# An antibody Fv against a putative anti-sigma-factor antagonist

The binder covers a mostly helical face of a putative anti-sigma-factor antagonist from Alphaproteobacteria. The surface mixes methionines, a phenylalanine and small residues with several lysines, and extends to a strand near the C-terminus.

Target sequence: MSITLSVQSAGNVATVVVRGALTSDTQTAFKQQVEPVLSNPSVSKIKLDFSGLQSIEAASSGMLMFLSATAKSKNKSLGVSNANQQVLAVMHKANLGKVLEIA

Starting Fv: VH: QVQLVQSGAEVKKPGSSVKVSCKASGYISDLEIINWVRQAPGQGLEWMGWIFLGFGFTYYNPKFKGRVTITADKSTSTAYMELSSLRSEDTAVYYCARSNLFDDDFYWGQGTTVTVSS VL: DIVMTQSPDSLAVSLGERATINCRSSQSLLDSYGDNSLEWYQQKPGQPPKLLIYKASNRASGVPDRFSGSGSGTDFTLTISSLQAEDVAVYYCFHSGPFSLTFGGGTKVEIK

Folding the sequences together gives this model.
């Protein structure tokens, strides 16, 4: 299973469209593809669009916590939209609604 | 059953630093968060910061700006909090408290009394 | 920058009577799932805090039925329906928001 990201920018908002699965095998590639957006000084709000994300492993949900903390340290907001029911259930169990905007 | 055991009480002079340890018994996963909270005599609880063990990421209460450093050694299941440039108002009981991403509860250490006096 | 305000600062209640403690936050504590990120803790002298209520209204494991939490958004209440001698303690509301962990000032509960 692979993971691919495409980034669409509008002003200070970057929308990152995510496709595939977030697993122990894909989470490094996911982090590497998000890093340029986190480091972009023109971006203040990051929206992860999970419409193409089919699944997330529970252990990989800690990657979302790490990214949220990294965004906060750089004065950026990080949110998630369009997650399917399986992904939402994992995120809810991991209490990620405390650290992410989830829509 | 995980228990958190903290280092013993300390008496410090103003301007020095203190390093409190917090050792967990039992298994500690990469999803663990270790918080540090203090309580001055007769006062409420005050959060100082946390460390997320999975990636070693720390986050600090801005009130302590640059005076607090939180670290961990996963091989010994021990977290540390160092507070520098001590003042008399830093006299408090210092607690470590464990949580993780799948748990709404905090599991508290027994507390470490730090007394700062001239 | 969330401020948590508890009232009253202290409360004296006769054994077997109801104790009511209020907590108000400067901002809504609802998370993205519609859950209130508000906890209630009990602290007895010389002990670390003990969780009583999480997500505003859920009793933690082993907590007696006489403890209940209510409220949503910015206004929350801890109720002890029939005060027992072992309930003498300081009670704190707590918010573990994203990167901003905040306690209320505490409410000391005593037997009248």
């Amino acid at each position: 299973m692979s993971i691919t990201l495409s980034v669409q920018s509008a002003g200070n908002v970057a929308t990152v469209v995510v496709r595939g699965a977030l697993t122990s095998d894909t989470q490094t590639a996911f982090k590497q593809q998000v890093e340029p957006v986190l480091s972009n000084p023109s971006v203040s709000k990051i929206k992860l669009d999970f419409s193409g994300l089919q699944s997330i492993e529970a252990a990989s949900s800690g990657m979302l916590m790490f990214l949220s903390a990294t965004a906060k340290s750089k004065n950026k907001s990080l949110g998630v939209s369009n997650a399917n029911q399986q992904v939402l259930a994992v995120m809810h169990k991991a209490n990620l609604g405390k650290v992410l905007e989830i829509a | 059953q995980v228990q958190l055991v903290q280092s013993g009480a300390e008496v410090k002079k103003p301007g020095s630093s203190v390093k409190v340890s917090c050792k967990a018994s039992g298994y500690i996963s990469d999803l663990e968060i270790i918080n540090w909270v203090r309580q001055a005599p007769g006062q409420g609880l005050e959060w100082m910061g946390w460390i997320f063990l999975g990636f070693g990421f720390t986050y600090y209460n801005p009130k302590f700006k640059g005076r607090v450093t939180i670290t961990a050694d996963k091989s010994t299941s021990t977290a540390y909090m160092e507070l520098s440039s001590l003042r008399s108002e830093d006299t408090a009981v210092y607690y470590c408290a464990r949580s993780n991403l799948f748990d709404d509860d905090f599991y508290w250490g027994q507390g470490t009394t730090v007394t700062v006096s001239s | 920058d969330i401020v948590m305000t508890q009232s009253p600062d202290s409360l004296a209640v006769s054994l077997g009577e109801r104790a009511t403690i209020n907590c108000r936050s400067s901002q809504s504590l609802l998370d993205s799932y519609g859950d209130n990120s508000l906890e209630w803790y009990q602290q007895k002298p010389g002990q670390p805090p003990k969780l009583l209520i999480y997500k505003a209204s859920n009793r933690a494991s082993g907590v007696p039925d006489r403890f209940s939490g209510s409220g949503s958004g910015t206004d929350f209440t801890l109720t002890i329906s029939s005060l027992q001698a072992e309930d003498v303690a300081v009670y704190y509301c707590f918010h573990s928001g994203p990167f901003s962990l905040t306690f209320g000032g505490g409410t000391k509960v005593e037997i009248k």

All structures and changes in binding are computational predictions, not laboratory measurements. HC and LC mark the binder's heavy and light chains, and residues without a chain label belong to the target. Numbering is sequential along each chain. Each mutant is compared with the reference, the best design so far.

## CDR-L1 and CDR-H3 on the target's C-terminal region

LC S32->W replaces a serine that hydrogen-bonds to the backbone of L100 and I102 and rests against I102. The mutant is a poorer predicted binder. Its placement on the target is uncertain, but an indole is probably too bulky for a site so close to the target's main chain.

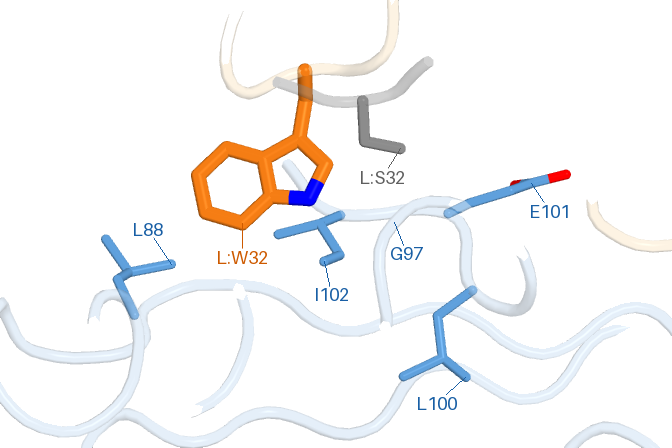
LC S32->W is shown near G97, L100 and I102, with the old side chain gray, the new one orange and target residues blue. These views use one predicted model apiece and draw its polar contacts as dashes; the text counts only contacts that most of the models share.

LC Y33->R changes a ring that lies against M91, H92, G97 and I102 and hydrogen-bonds to the H92 backbone. The calculation disfavors it. No reliable binding geometry emerges; a flexible, charged side chain likely suits this largely nonpolar patch less well than a ring.

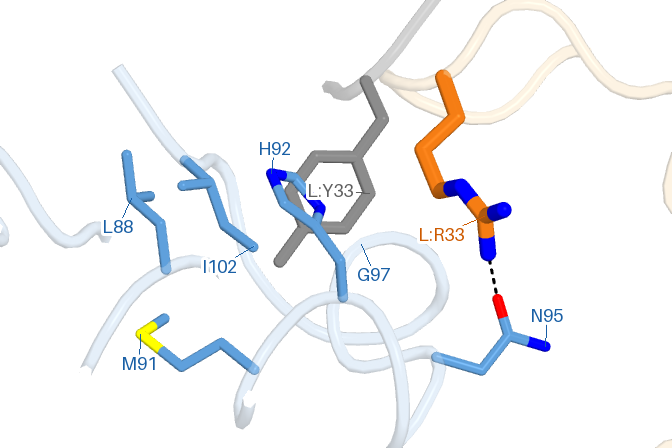
LC Y33->R is shown with M91, H92, G97 and I102.

In CDR-H3, HC F102->H alters a phenylalanine in contact with A58, K93 and A94. This edit is predicted to weaken binding. The new contacts cannot be assigned, though the smaller, more polar imidazole may cover the alanine methyl groups poorly.

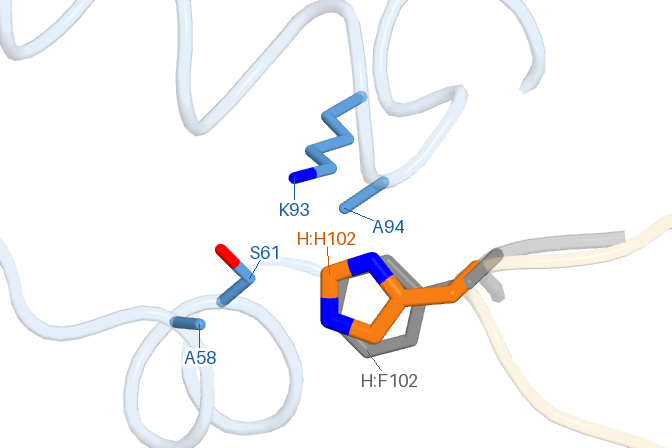
HC F102->H is shown with A58, K93 and A94.

LC D31->A removes a carboxylate from a residue that only grazes G97. The change is predicted to be damaging. The modelled complex is unreliable, and so marginal an original contact does not explain the result.

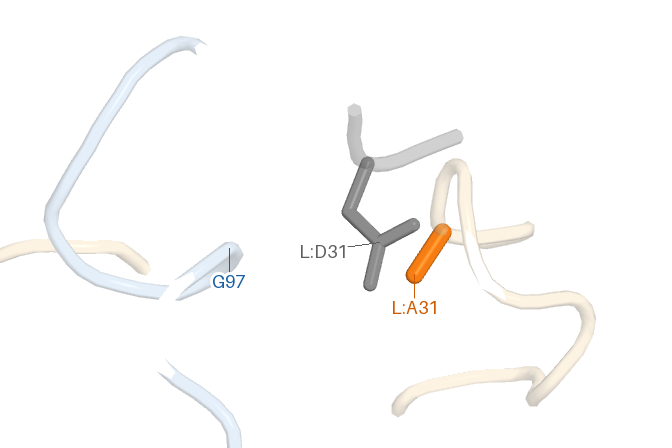
LC D31->A is shown beside G97.

HC L101->N puts an amide where leucine meets M65 and A94. It is predicted to destabilize the complex. Where the asparagine would sit is unclear, but the likely cost is the loss of hydrophobic contact with the methionine.

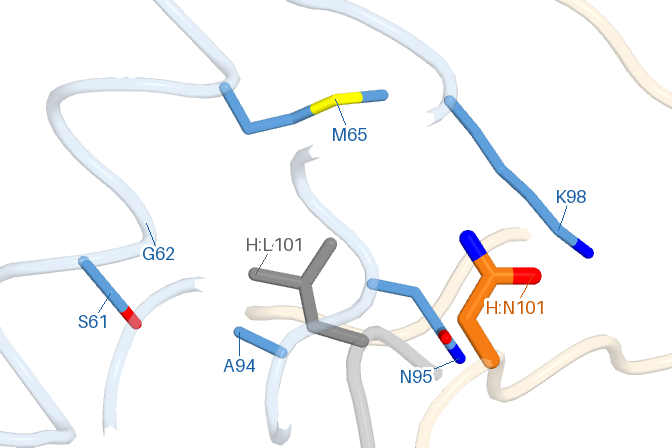
HC L101->N is laid onto the reference pose, near M65, A94 and N95.

LC D35->K reverses the charge of a residue at the fringe of H92. The result is a poorer predicted binder, with no well-defined orientation. The contacts say little about why, although an acid may be a better neighbor for histidine than a lysine is.

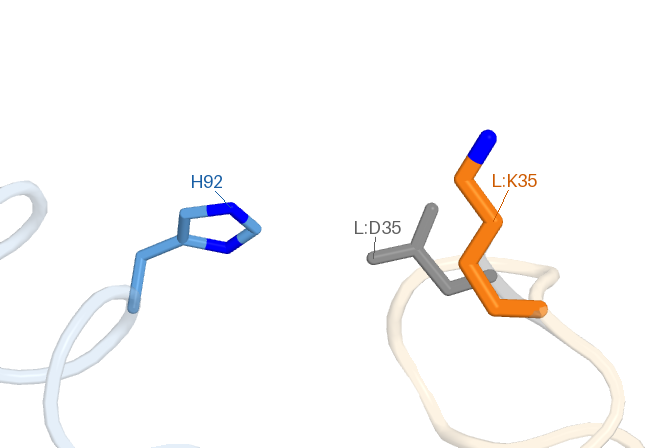
LC D35->K is shown beside H92.

LC S32->D places an acid at the serine that bonds to the L100 and I102 backbone. The mutant is disfavored by the calculation, and its contacts remain unresolved. Aspartate is fairly small but cannot donate a side-chain hydrogen bond, so with the tryptophan result it suggests a need for a compact, neutral donor. The starting design is still the reference.

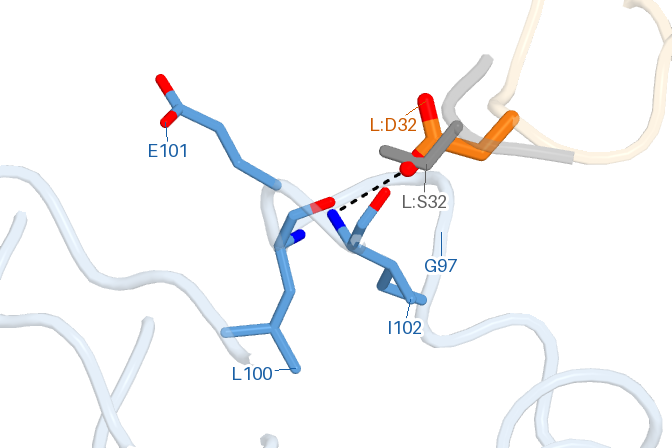
LC S32->D is shown with G97, L100, E101 and I102.

## CDR-L3 at K98

LC S96->N lengthens a polar residue that hydrogen-bonds to K98. The edit is predicted to strengthen binding greatly, and this mutant becomes the reference.

LC N96 bonds to K98 through its own backbone, and hydrogen bonds appear elsewhere: the HC L101 backbone reaches N95, LC S32 reaches the G97 backbone, and LC Y33 the L88 backbone. The benefit therefore seems to come from better seating of several loops. An edit can matter well beyond its immediate neighbors.

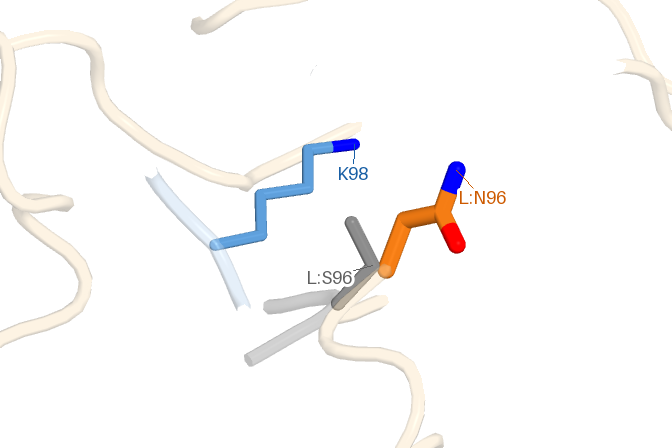
LC S96->N is shown beside K98.

## The helix around M65 and the neighboring strand

HC F52->I exchanges a CDR-H2 ring, which in this reference touches G62, M65 and F66, for a branched aliphatic group. The calculation strongly disfavors it. Isoleucine retains only M65, and although HC I33 also picks up M65, HC F55 loses G62, M63 and F66. The flat ring probably both fits the surface left open by glycine and supports its aromatic neighbor.

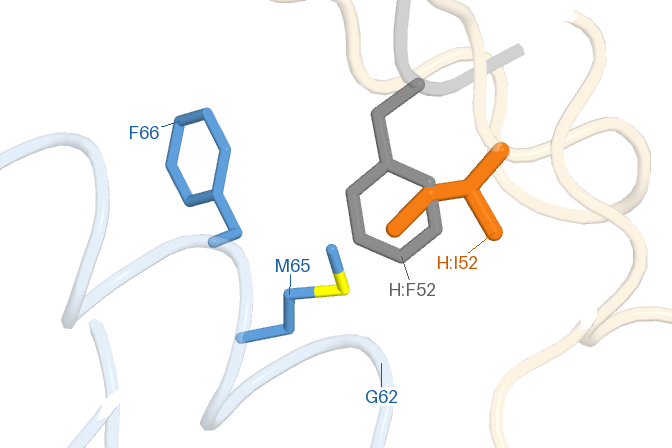
HC F52->I is shown with G62, M65 and F66.

LC S32->K alters the serine that now bonds to the G97 and L100 backbone and lies against G97 and I102. This mutant is a far poorer predicted binder, with no dependable docking arrangement. Lysine can donate hydrogen bonds, but is presumably too long to make them here. Bulky, acidic and basic replacements all point to a close fit around the small hydroxyl.

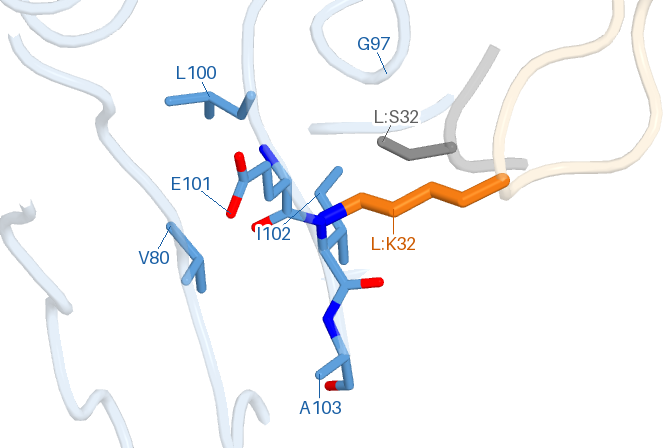
LC S32->K is laid onto the reference pose, near G97, L100, E101 and I102.

LC F99->E introduces an acid where a CDR-L3 ring contacts S68, A69, K72 and V99. It is predicted to be severely damaging. The structure is too uncertain to read, but any attraction to K72 apparently fails to repay the lost nonpolar packing. A nearby lysine does not by itself make a good site for an acid.

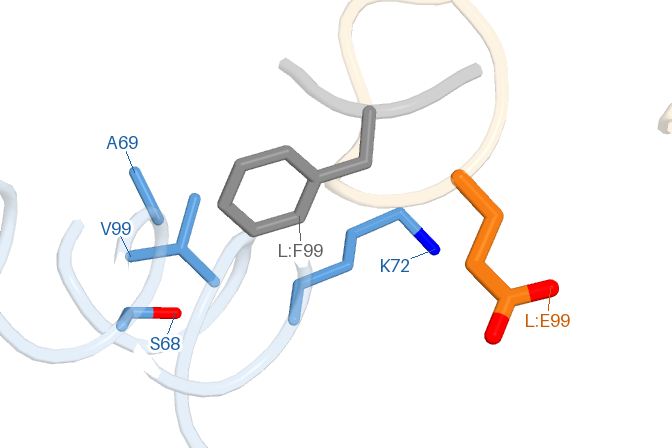
LC F99->E is shown with S68, A69, K72 and V99.

HC F52->L substitutes leucine for the ring over G62, M65 and F66. Binding is predicted to weaken sharply. Leucine keeps only G62, while HC F55 loses F66 and HC F57 loses A69 and T70. Both aliphatic replacements cost contacts elsewhere in CDR-H2, which suggests that the ring's shape matters in addition to its hydrophobicity.

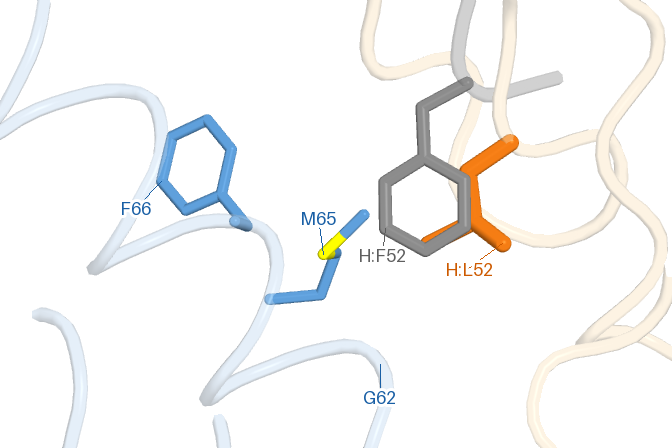
HC F52->L is shown with G62, M65 and F66.

HC L101->H changes the leucine that leans on M65 and bonds through its backbone to N95. The edit is predicted to destabilize the complex greatly, and it yields no trustworthy contacts. As with asparagine, a polar group appears to be a poor partner for M65.

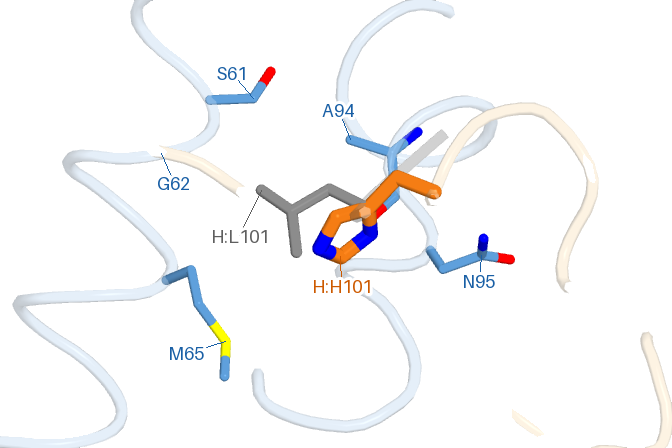
HC L101->H is laid onto the reference pose, near M65, A94 and N95.

## Aromatic side chains of CDR-H2 and CDR-L1

HC F55->Y adds a hydroxyl to the ring that covers G62, M63 and F66. It is predicted to be advantageous and joins LC N96 in the reference. Tyrosine preserves that packing and adds a hydrogen bond to the M63 backbone. The gain likely comes from acquiring a polar partner without giving up the aromatic fit.

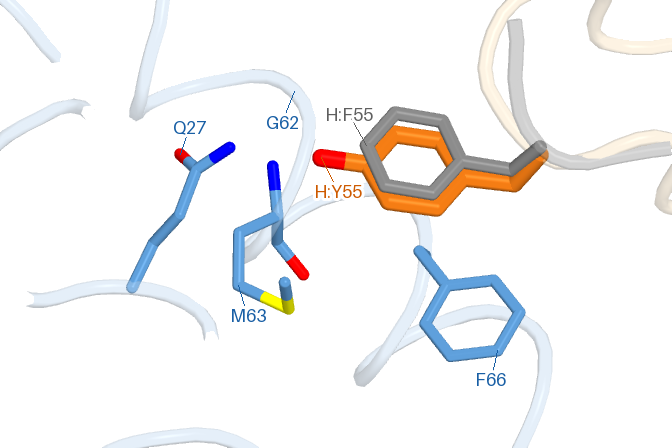
HC F55->Y is shown with Q27, G62, M63 and F66.

LC Y33->F removes the hydroxyl from a residue that bonds to the L88 and H92 backbone and contacts M91, H92, G97 and I102. The mutant is a better predicted binder and becomes the reference.

The hydrogen bonds disappear, but the ring keeps its neighbors and now also nestles against L88. Burying a hydroxyl means stripping away its water, and here the bonds may not have repaid that cost. Together with the arginine result, this suggests a preference for a nonpolar ring.

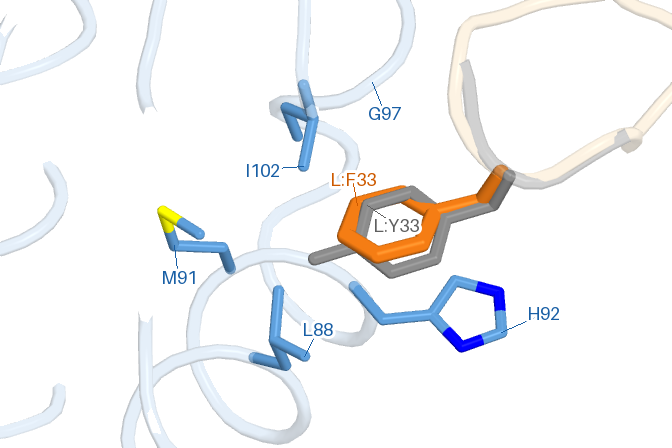
LC Y33->F is shown with L88, M91, H92, G97 and I102.

HC F57->M puts a flexible thioether in place of a ring touching F66, A69 and T70. The edit is predicted to be tolerated, with essentially no change, so the reference keeps phenylalanine. Methionine holds F66 and A69 but loses T70, implying that nonpolar coverage matters more here than aromaticity.

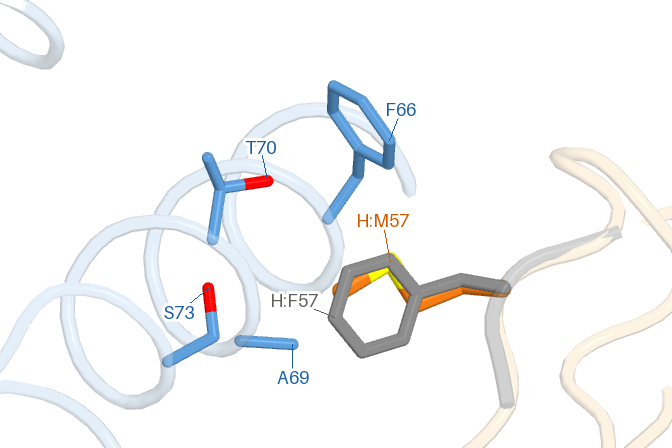
HC F57->M is shown with F66, A69, T70 and S73.

## The light chain beside K98

LC N96->Y installs a ring at the residue whose backbone bonds to K98. The mutant is strongly disfavored by the calculation, and asparagine stays. Tyrosine lies against K98 without the hydrogen bond, LC P98 loses M65, and HC L101 gains A94. The large ring may disturb a seating of the loops that asparagine supports better than either serine or tyrosine.

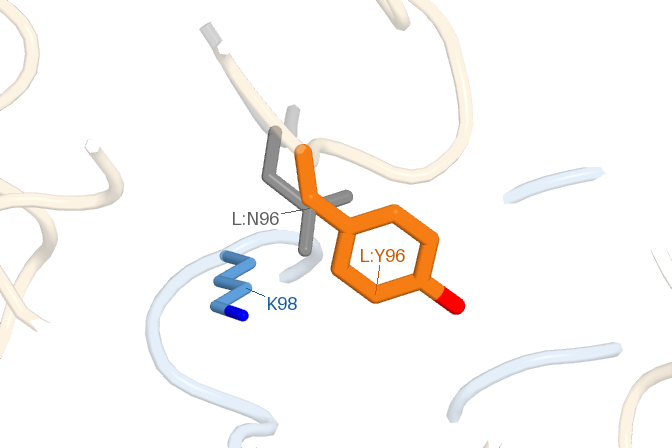
LC N96->Y is shown beside K98.

## The whole interface

The best design carries LC S96->N + HC F55->Y + LC Y33->F. It is a far better predicted binder than the starting Fv, and its interface is modelled with confidence.

Final Fv: VH: QVQLVQSGAEVKKPGSSVKVSCKASGYISDLEIINWVRQAPGQGLEWMGWIFLGYGFTYYNPKFKGRVTITADKSTSTAYMELSSLRSEDTAVYYCARSNLFDDDFYWGQGTTVTVSS VL: DIVMTQSPDSLAVSLGERATINCRSSQSLLDSFGDNSLEWYQQKPGQPPKLLIYKASNRASGVPDRFSGSGSGTDFTLTISSLQAEDVAVYYCFHNGPFSLTFGGGTKVEIK

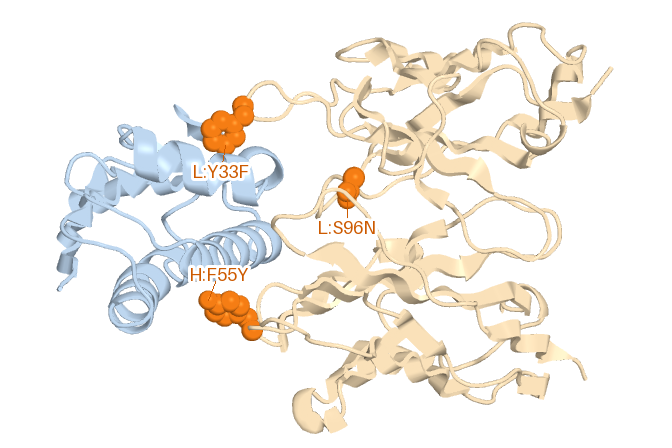
The final complex is shown with the target pale blue, the binder pale orange and the side chains that differ from the start as orange spheres.

Along the helix from G62 to K72, the predictions favor broad hydrophobic coverage: phenylalanine at HC 52 and LC 99, leucine at HC 101, and tyrosine at HC 55, which can bond to the M63 backbone. HC 57 accepts either phenylalanine or methionine.

Across L88 to I102, they favor phenylalanine at LC 33 and HC 102, alongside compact hydrogen-bonding residues: serine at LC 32 against the target's backbone and asparagine at LC 96 beside K98. They also favor keeping LC D31 and LC D35, which in the final model touch G97 and K98 and bond to H92, respectively.

The changes to avoid, by these predictions, are charged or strongly polar groups at the hydrophobic contacts, branched aliphatic residues at HC 52, bulk or charge at LC 32, and a large ring at LC 96.